Designing a nanobody against a bacterial virulence factor domain-containing protein

Target sequence: MATYQILYWGHLPMRVRATDINGQKYAELSPRFMEAMNRASKLHGMDGTVMFRWGPPQEREGTAEEVLAQVIKELDEKFPDEIPLTPPEE

Starting nanobody, numbered sequentially along the chain: QVQLVESGGGLVQAGGSLRLSCAASGSTDSIFLMGWYRQAPGKQRDFLAVINSAGRTSYADSVKGRFTISRDNAKNTAYLQMNSLKVEDTAVYYCAAVSDDDNVRKYWGQGTQVTVSS

A model of the two together, with the target as the first chain:
């Protein structure tokens, strides 16, 4: 059992952290998310730190390392290869 | 708290190279992003480059291919290698870092002047 959180910049996932009995581990999203953040900052004139926030804690079965791999994969699959600059409609 | 100190700025001729350093001190264990910005007189502060804790980088189009960001996690230091400098690169260059402990926070250095002469 691990608790994890996703670090967002706006709607873009940038990083995941997960904590289990053995400690806390981090994983980064693919470079295309950082590249999208850069494009959005230029388009909106924002350098963007106010857009960073941790999402809510969530729990999942597995070690921190296993949960990180699953969550990174799911987030990577949720977004297209070319990241839109505006959030998707609900 | 995190403090950032830039160094390596100065006067350089067009076509030349310069390497900036940004040393972080304080609560550095949670720094996940380090980056460089610049501000020319009368202009807004512009993003240049960012590097995450895994060494992944991203660049503004205006400097891609000429500037390289790197990071030494053991020294808590980021670098900006600037090659093929142009007069329009003249600006104050700022280091930034983002900490992701309990509160996501951005920290700025004091800036270092880079002047490119023709």
């Amino acid at each position: 059992m691990a608790t994890y959180q996703i670090l967002y910049w706006g709607h873009l996932p940038m990083r995941v952290r997960a904590t289990d009995i053995n400690g806390q581990k981090y994983a980064e999203l693919s470079p295309r998310f950082m590249e999208a953040m850069n494009r959005a900052s230029k388009l909106h004139g924002m350098d963007g730190t106010v857009m960073f926030r941790w999402g809510p804690p969530q729990e999942r079965e597995g070690t921190a390392e296993e949960v990180l791999a699953q969550v990174i994969k799911e987030l990577d699959e949720k977004f297209p290869d070319e990241i839109p600059l505006t959030p998707p409609e609900e | 708290q995190v403090q950032l100190v830039e160094s390596g700025g100065g006067l350089v001729q067009a076509g030349g190279s310069l390497r900036l350093s940004c040393a972080a001190s304080g609560s550095t264990d949670s720094i996940f992003l380090m980056g460089w910005y610049r501000q020319a007189p009368g202009k807004q502060r512009d993003f240049l480059a960012v590097i995450n804790s895994a060494g992944r980088t991203s660049y503004a189009d205006s400097v891609k291919g000429r500037f390289t960001i790197s990071r030494d996690n053991a020294k808590n230091t980021a670098y900006l290698q600037m090659n093929s400098l142009k007069v329009e690169d003249t600006a104050v260059y700022y280091c930034a870092a983002v900490s992701d402990d309990d509160n996501v926070r951005k920290y700025w250095g004091q800036g270092t002047q880079v002047t490119v002469s023709s």

All structures and outcomes here are computed predictions, and none comes from an experiment.

1. Problem: What do Ser53Pro in CDR2 and Val104Pro in CDR3 do to the starting nanobody? Solution: The pair is predicted to be strongly beneficial. Pro53 rests against target Glu28, where serine made a hydrogen bond. Valine touched only target Phe52, whereas Pro104 also reaches Leu7 and Trp54. Binder Phe32 gains target Met14, although binder Ser58 loses its hydrogen bond to target Asn38. Wider nonpolar contact and stiffer loops may both help, but neither substitution is tested alone. This mutant becomes the parent sequence.

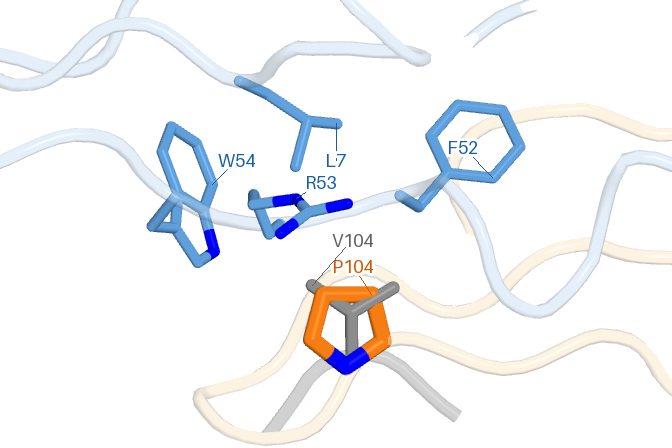
Val104Pro beside target Leu7, Phe52, Arg53 and Trp54, with the old side chain gray, the new one orange and target residues blue. Dashes in these pictures mark polar contacts in a single prediction; the discussion ignores those that don't recur across predictions.

2. Problem: How does Phe32Trp in CDR1 fare? Solution: The predicted effect is deleterious. Tryptophan keeps phenylalanine's contacts with target Leu7, Met14 and Arg15, adds Phe52 and hydrogen-bonds to Glu28. Binder Ser58 also regains its bond to target Asn38. These gains do not explain the setback, and the parent sequence stands.

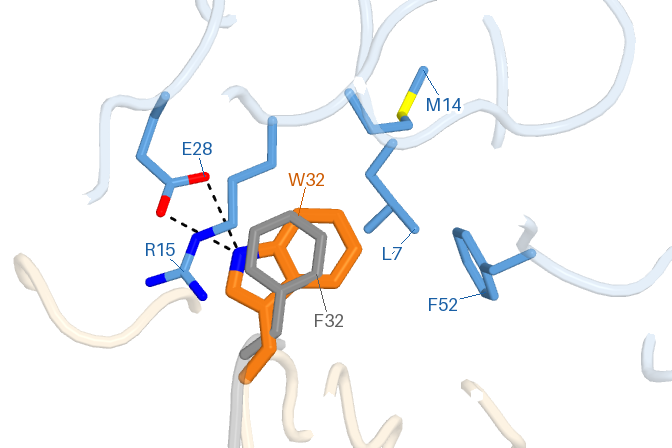
Phe32Trp with target Leu7, Met14, Arg15, Glu28 and Phe52.

3. Problem: What follows from Asn52Phe in CDR2 with Asp100Gly in CDR3? Solution: This mutant is predicted to be strongly deleterious and is set aside, with no reliable binding arrangement emerging. In the parent sequence, Asn52 touches target Met34. Asp100 lies against target Leu7 and Trp54, forms a salt bridge with Arg15 and hydrogen-bonds through its backbone to Trp54. Glycine cannot supply that charge, though the bulky phenylalanine could also be responsible.

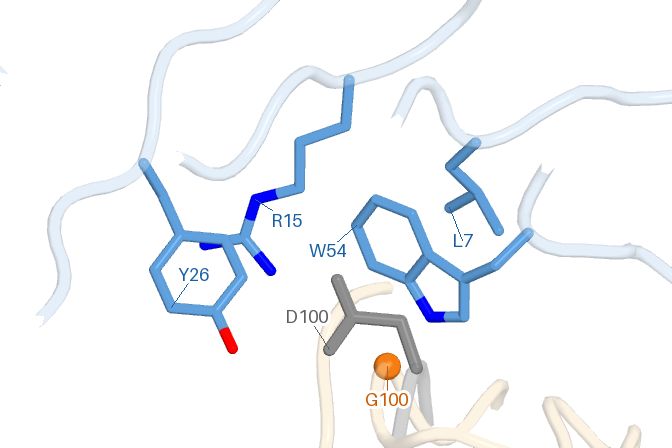
Asp100Gly with target Leu7, Arg15, Tyr26 and Trp54.

4. Problem: And Asp100Asn with Asp102Pro, both in CDR3? Solution: Together they are predicted to be strongly deleterious, so neither is kept. The complex is too uncertain to assign new contacts. Asparagine preserves Asp100's shape but not its charge opposite target Arg15, while proline removes Asp102's salt bridge to target Arg17. Lost charge or a distorted loop could account for the result.

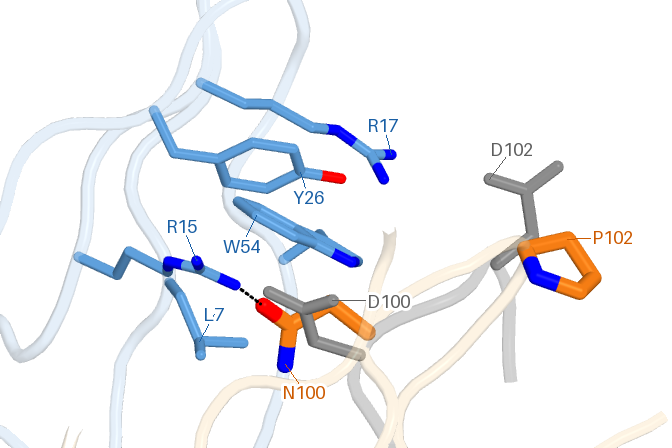
Asp100Asn and Asp102Pro with target Leu7, Arg15, Arg17, Tyr26 and Trp54.

5. Problem: What does Phe32Ile do? Solution: A strongly deleterious effect is predicted, and Phe32 stays. The model finds no dependable placement for the nanobody. Isoleucine is hydrophobic too, but its short, branched side chain probably cannot replace a flat ring against target Leu7, Met14 and Arg15.

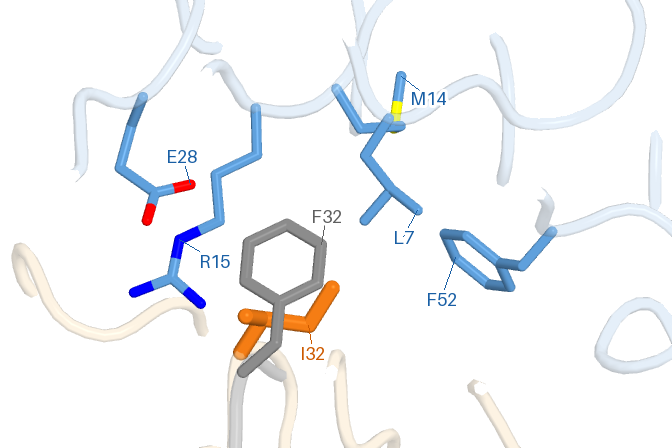
Phe32Ile with target Leu7, Met14, Arg15, Glu28 and Phe52.

6. Problem: How does Phe32Trp fare alongside Lys106Leu in CDR3? Solution: The combination is predicted to be deleterious and is dropped. Trp32 again adds target Phe52 and a hydrogen bond to Glu28. Leu106 trades lysine's salt bridge with target Asp47 for contact with Met46. Binder Trp108 also meets that methionine, and binder Leu33 reaches target Met34. The lost charge may matter, but Phe32Trp was already unfavorable alone.

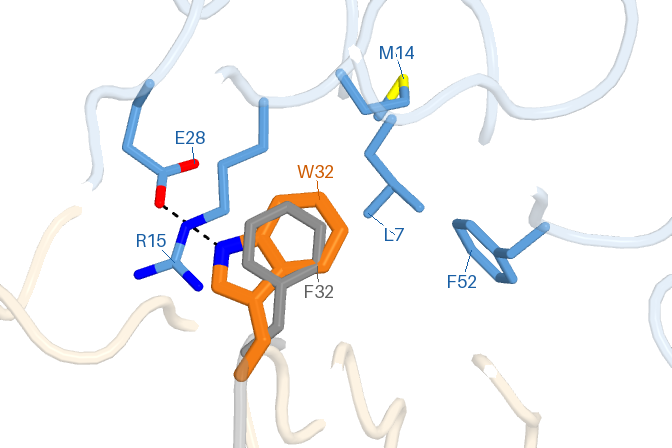
Phe32Trp with target Leu7, Met14, Arg15, Glu28 and Phe52.

7. Problem: What comes of Arg56Asn in CDR2? Solution: It is predicted to be beneficial. Asparagine touches target Pro31 just as arginine did, and nearby binder Ser58 gains hydrogen bonds to target Glu35 and Asn38. The shorter, uncharged side chain may let CDR2 settle better against this helix. The parent sequence now includes Asn56.

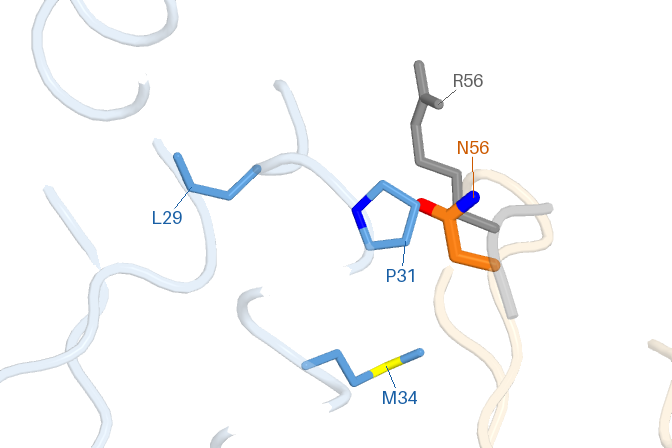
Arg56Asn with target Leu29, Pro31 and Met34.

8. Problem: Does Gly55Ser in CDR2 matter? Solution: The substitution is predicted to be neutral. Neither residue makes lasting contact with the target, which probably explains why a small side chain is tolerated. Gly55 is retained.

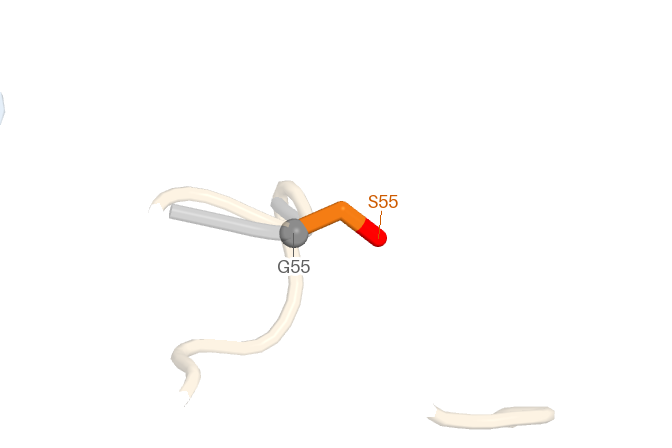
Gly55Ser, with no target residue close enough to draw.

9. Problem: What about Val98Ala in CDR3? Solution: This one is predicted to be deleterious. Alanine still touches target Phe52, but with two fewer carbons it presumably covers the ring less fully. The parent sequence keeps Val98.

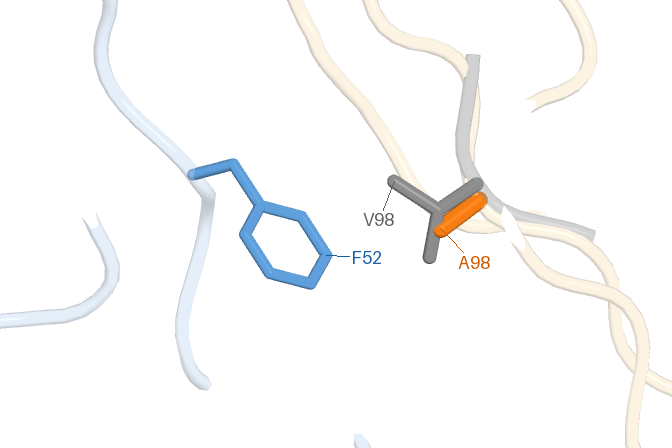
Val98Ala with target Phe52.

10. Problem: What is the effect of Asp101Gly in CDR3? Solution: The prediction is neutral, and the parent sequence is unchanged. Position 101 hydrogen-bonds to target Trp54 through its backbone, which glycine can also do. Neighboring Asp102 loses its salt bridge to target Arg17, suggesting that this pairing is dispensable.

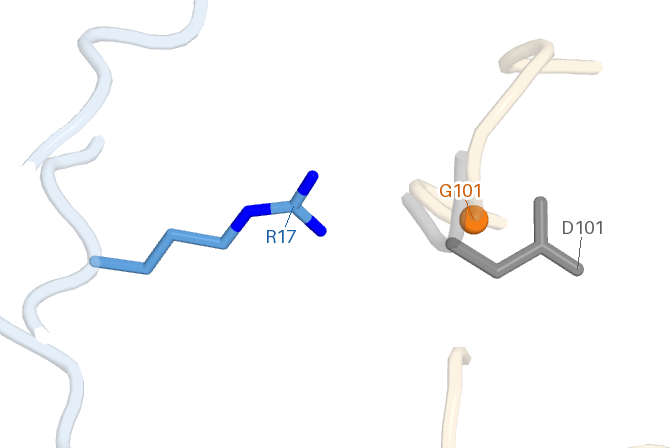
Asp101Gly with target Arg17.

11. Problem: What happens when Phe32Trp joins Gly55Ser? Solution: The mutant is predicted to be neutral and is not adopted. Trp32 preserves the ring's contacts and adds its hydrogen bond to target Glu28, while Ser55 stays clear of the target. Binder Asn52 gains target Glu28 and binder Lys106 hydrogen-bonds to target Thr49, but binder Asp100 loses target Leu7. Tryptophan's effect seems to depend on the surrounding sequence.

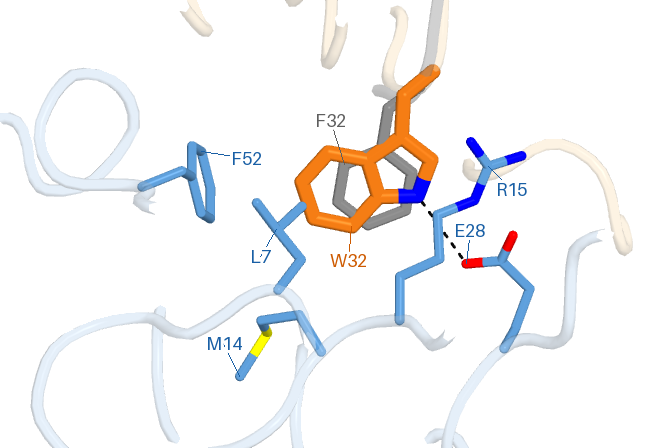
Phe32Trp with target Leu7, Met14, Arg15, Glu28 and Phe52.

12. Problem: How do Phe32Tyr and Ser58Arg, in CDR1 and CDR2, perform together? Solution: They are predicted to be deleterious, and both are discarded. Tyr32 keeps target Leu7, Arg15 and Phe52 but loses Met14. Arg58 merely leans on target Asn38, giving up serine's hydrogen bonds to Glu35 and Asn38. Binder Val50 also loses target Met34. Either substitution could be at fault.

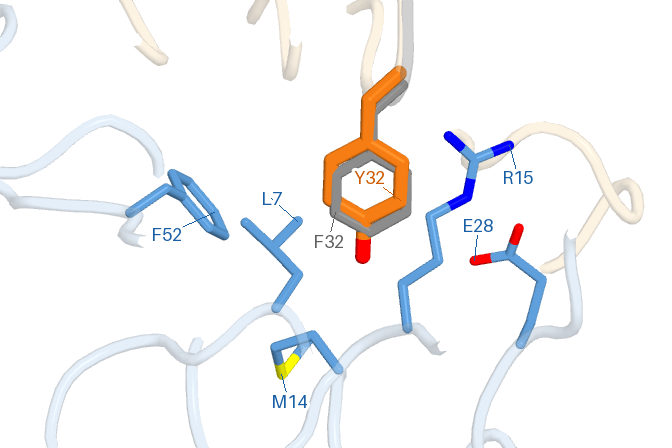
Phe32Tyr with target Leu7, Met14, Arg15, Glu28 and Phe52.

13. Problem: What do Asp102Glu and Lys106Met do to CDR3? Solution: A deleterious outcome is predicted, leaving the parent sequence in place. Glu102 keeps the negative charge but not the salt bridge to target Arg17. Met106 touches target Met46 instead of lysine's partners, here Gly48 and Val50, and binder Ser58 loses its bond to target Glu35. Since the Arg17 bridge seemed dispensable earlier, replacing lysine is a plausible but unproven cause.

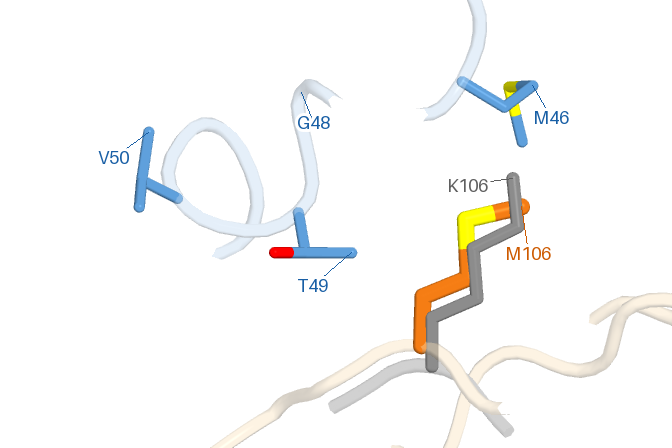
Lys106Met with target Met46, Gly48, Thr49 and Val50.

14. Problem: What results from Thr57Phe in CDR2 with Asp100Ala? Solution: The pair is predicted to be strongly deleterious and goes no further. Position 57 only grazes target Met34 with either residue. Ala100 retains the backbone bond to target Trp54 but loses the Arg15 salt bridge and the packing against Leu7 and Trp54. Binder Val50 and Ser58 let go of target Met34 and Glu35, respectively. Suspicion again falls on losing Asp100, although Phe57 may contribute.

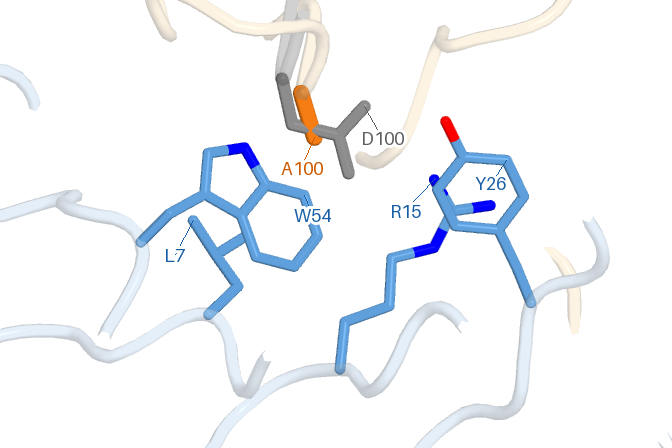
Asp100Ala with target Leu7, Arg15, Tyr26 and Trp54.

15. Problem: How does CDR2 respond to Pro53Lys with Ser58Tyr? Solution: The predicted effect is strongly deleterious, so the parent sequence stands. Despite its opposite charge, Lys53 scarcely reaches target Glu28, where proline rested. Tyr58 replaces serine's hydrogen bonds with packing against target Glu35, Asn38 and Arg39. Binder Leu33 loses target Phe52, and binder Asp100 exchanges target Leu7 and its Trp54 backbone bond for Tyr26. The larger side chains may be shifting the whole nanobody.

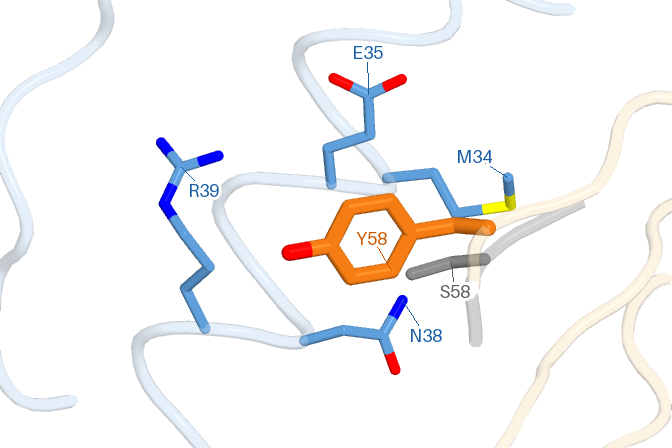
Ser58Tyr with target Met34, Glu35, Asn38 and Arg39.

16. Problem: What does Phe32Trp do together with Asp102His? Solution: This mutant is predicted to be beneficial and becomes the parent sequence. Trp32 keeps the ring's contacts and hydrogen-bonds to target Glu28. His102 gives up the bridge to target Arg17 and only brushes Trp54. As in mutant 11, binder Asn52 gains target Glu28, Lys106 gains a bond to target Thr49 and Asp100 loses target Leu7. In addition, framework Asp61 forms a salt bridge with target Arg39. Histidine is never tested alone, so the credit belongs to the pair.

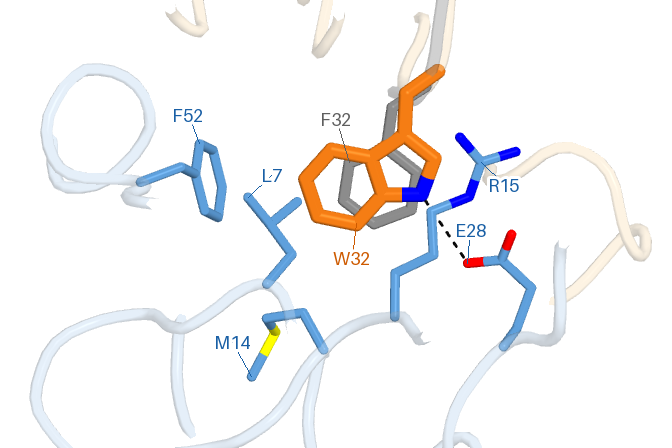
Phe32Trp with target Leu7, Met14, Arg15, Glu28 and Phe52.

The best design overall carries Phe32Trp, Ser53Pro, Arg56Asn, Asp102His and Val104Pro. It is predicted to be far better than the start, with a confidently modelled interface.

Final sequence: QVQLVESGGGLVQAGGSLRLSCAASGSTDSIWLMGWYRQAPGKQRDFLAVINPAGNTSYADSVKGRFTISRDNAKNTAYLQMNSLKVEDTAVYYCAAVSDDHNPRKYWGQGTQVTVSS

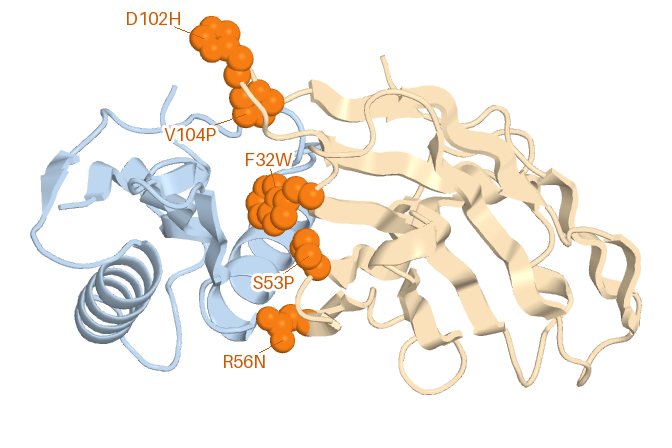
The final complex, with the target pale blue, the nanobody pale orange and side chains that differ from the start as orange spheres.

What does this target want from a binder? The predictions favor nonpolar cover for target Leu7, Met14, Phe52 and Trp54, supplied by an aromatic ring at binder position 32 together with Leu33, Val98 and Pro104. Phenylalanine serves at 32, while tryptophan comes out ahead only alongside His102. They also favor Asp100 opposite target Arg15 and Lys106 near target Asp47, though both are replaced only in double mutants. In CDR2, compact residues are preferred: Pro53, Asn56 against target Pro31, and Ser58 bonding to target Glu35 and Asn38.

Binder positions 55 and 101 tolerate the small residues tried, and the salt bridge to target Arg17 appears optional. The predictions argue against isoleucine at 32, alanine at 98, removing the charge at 100 or 106, and crowding CDR2 with bulky side chains.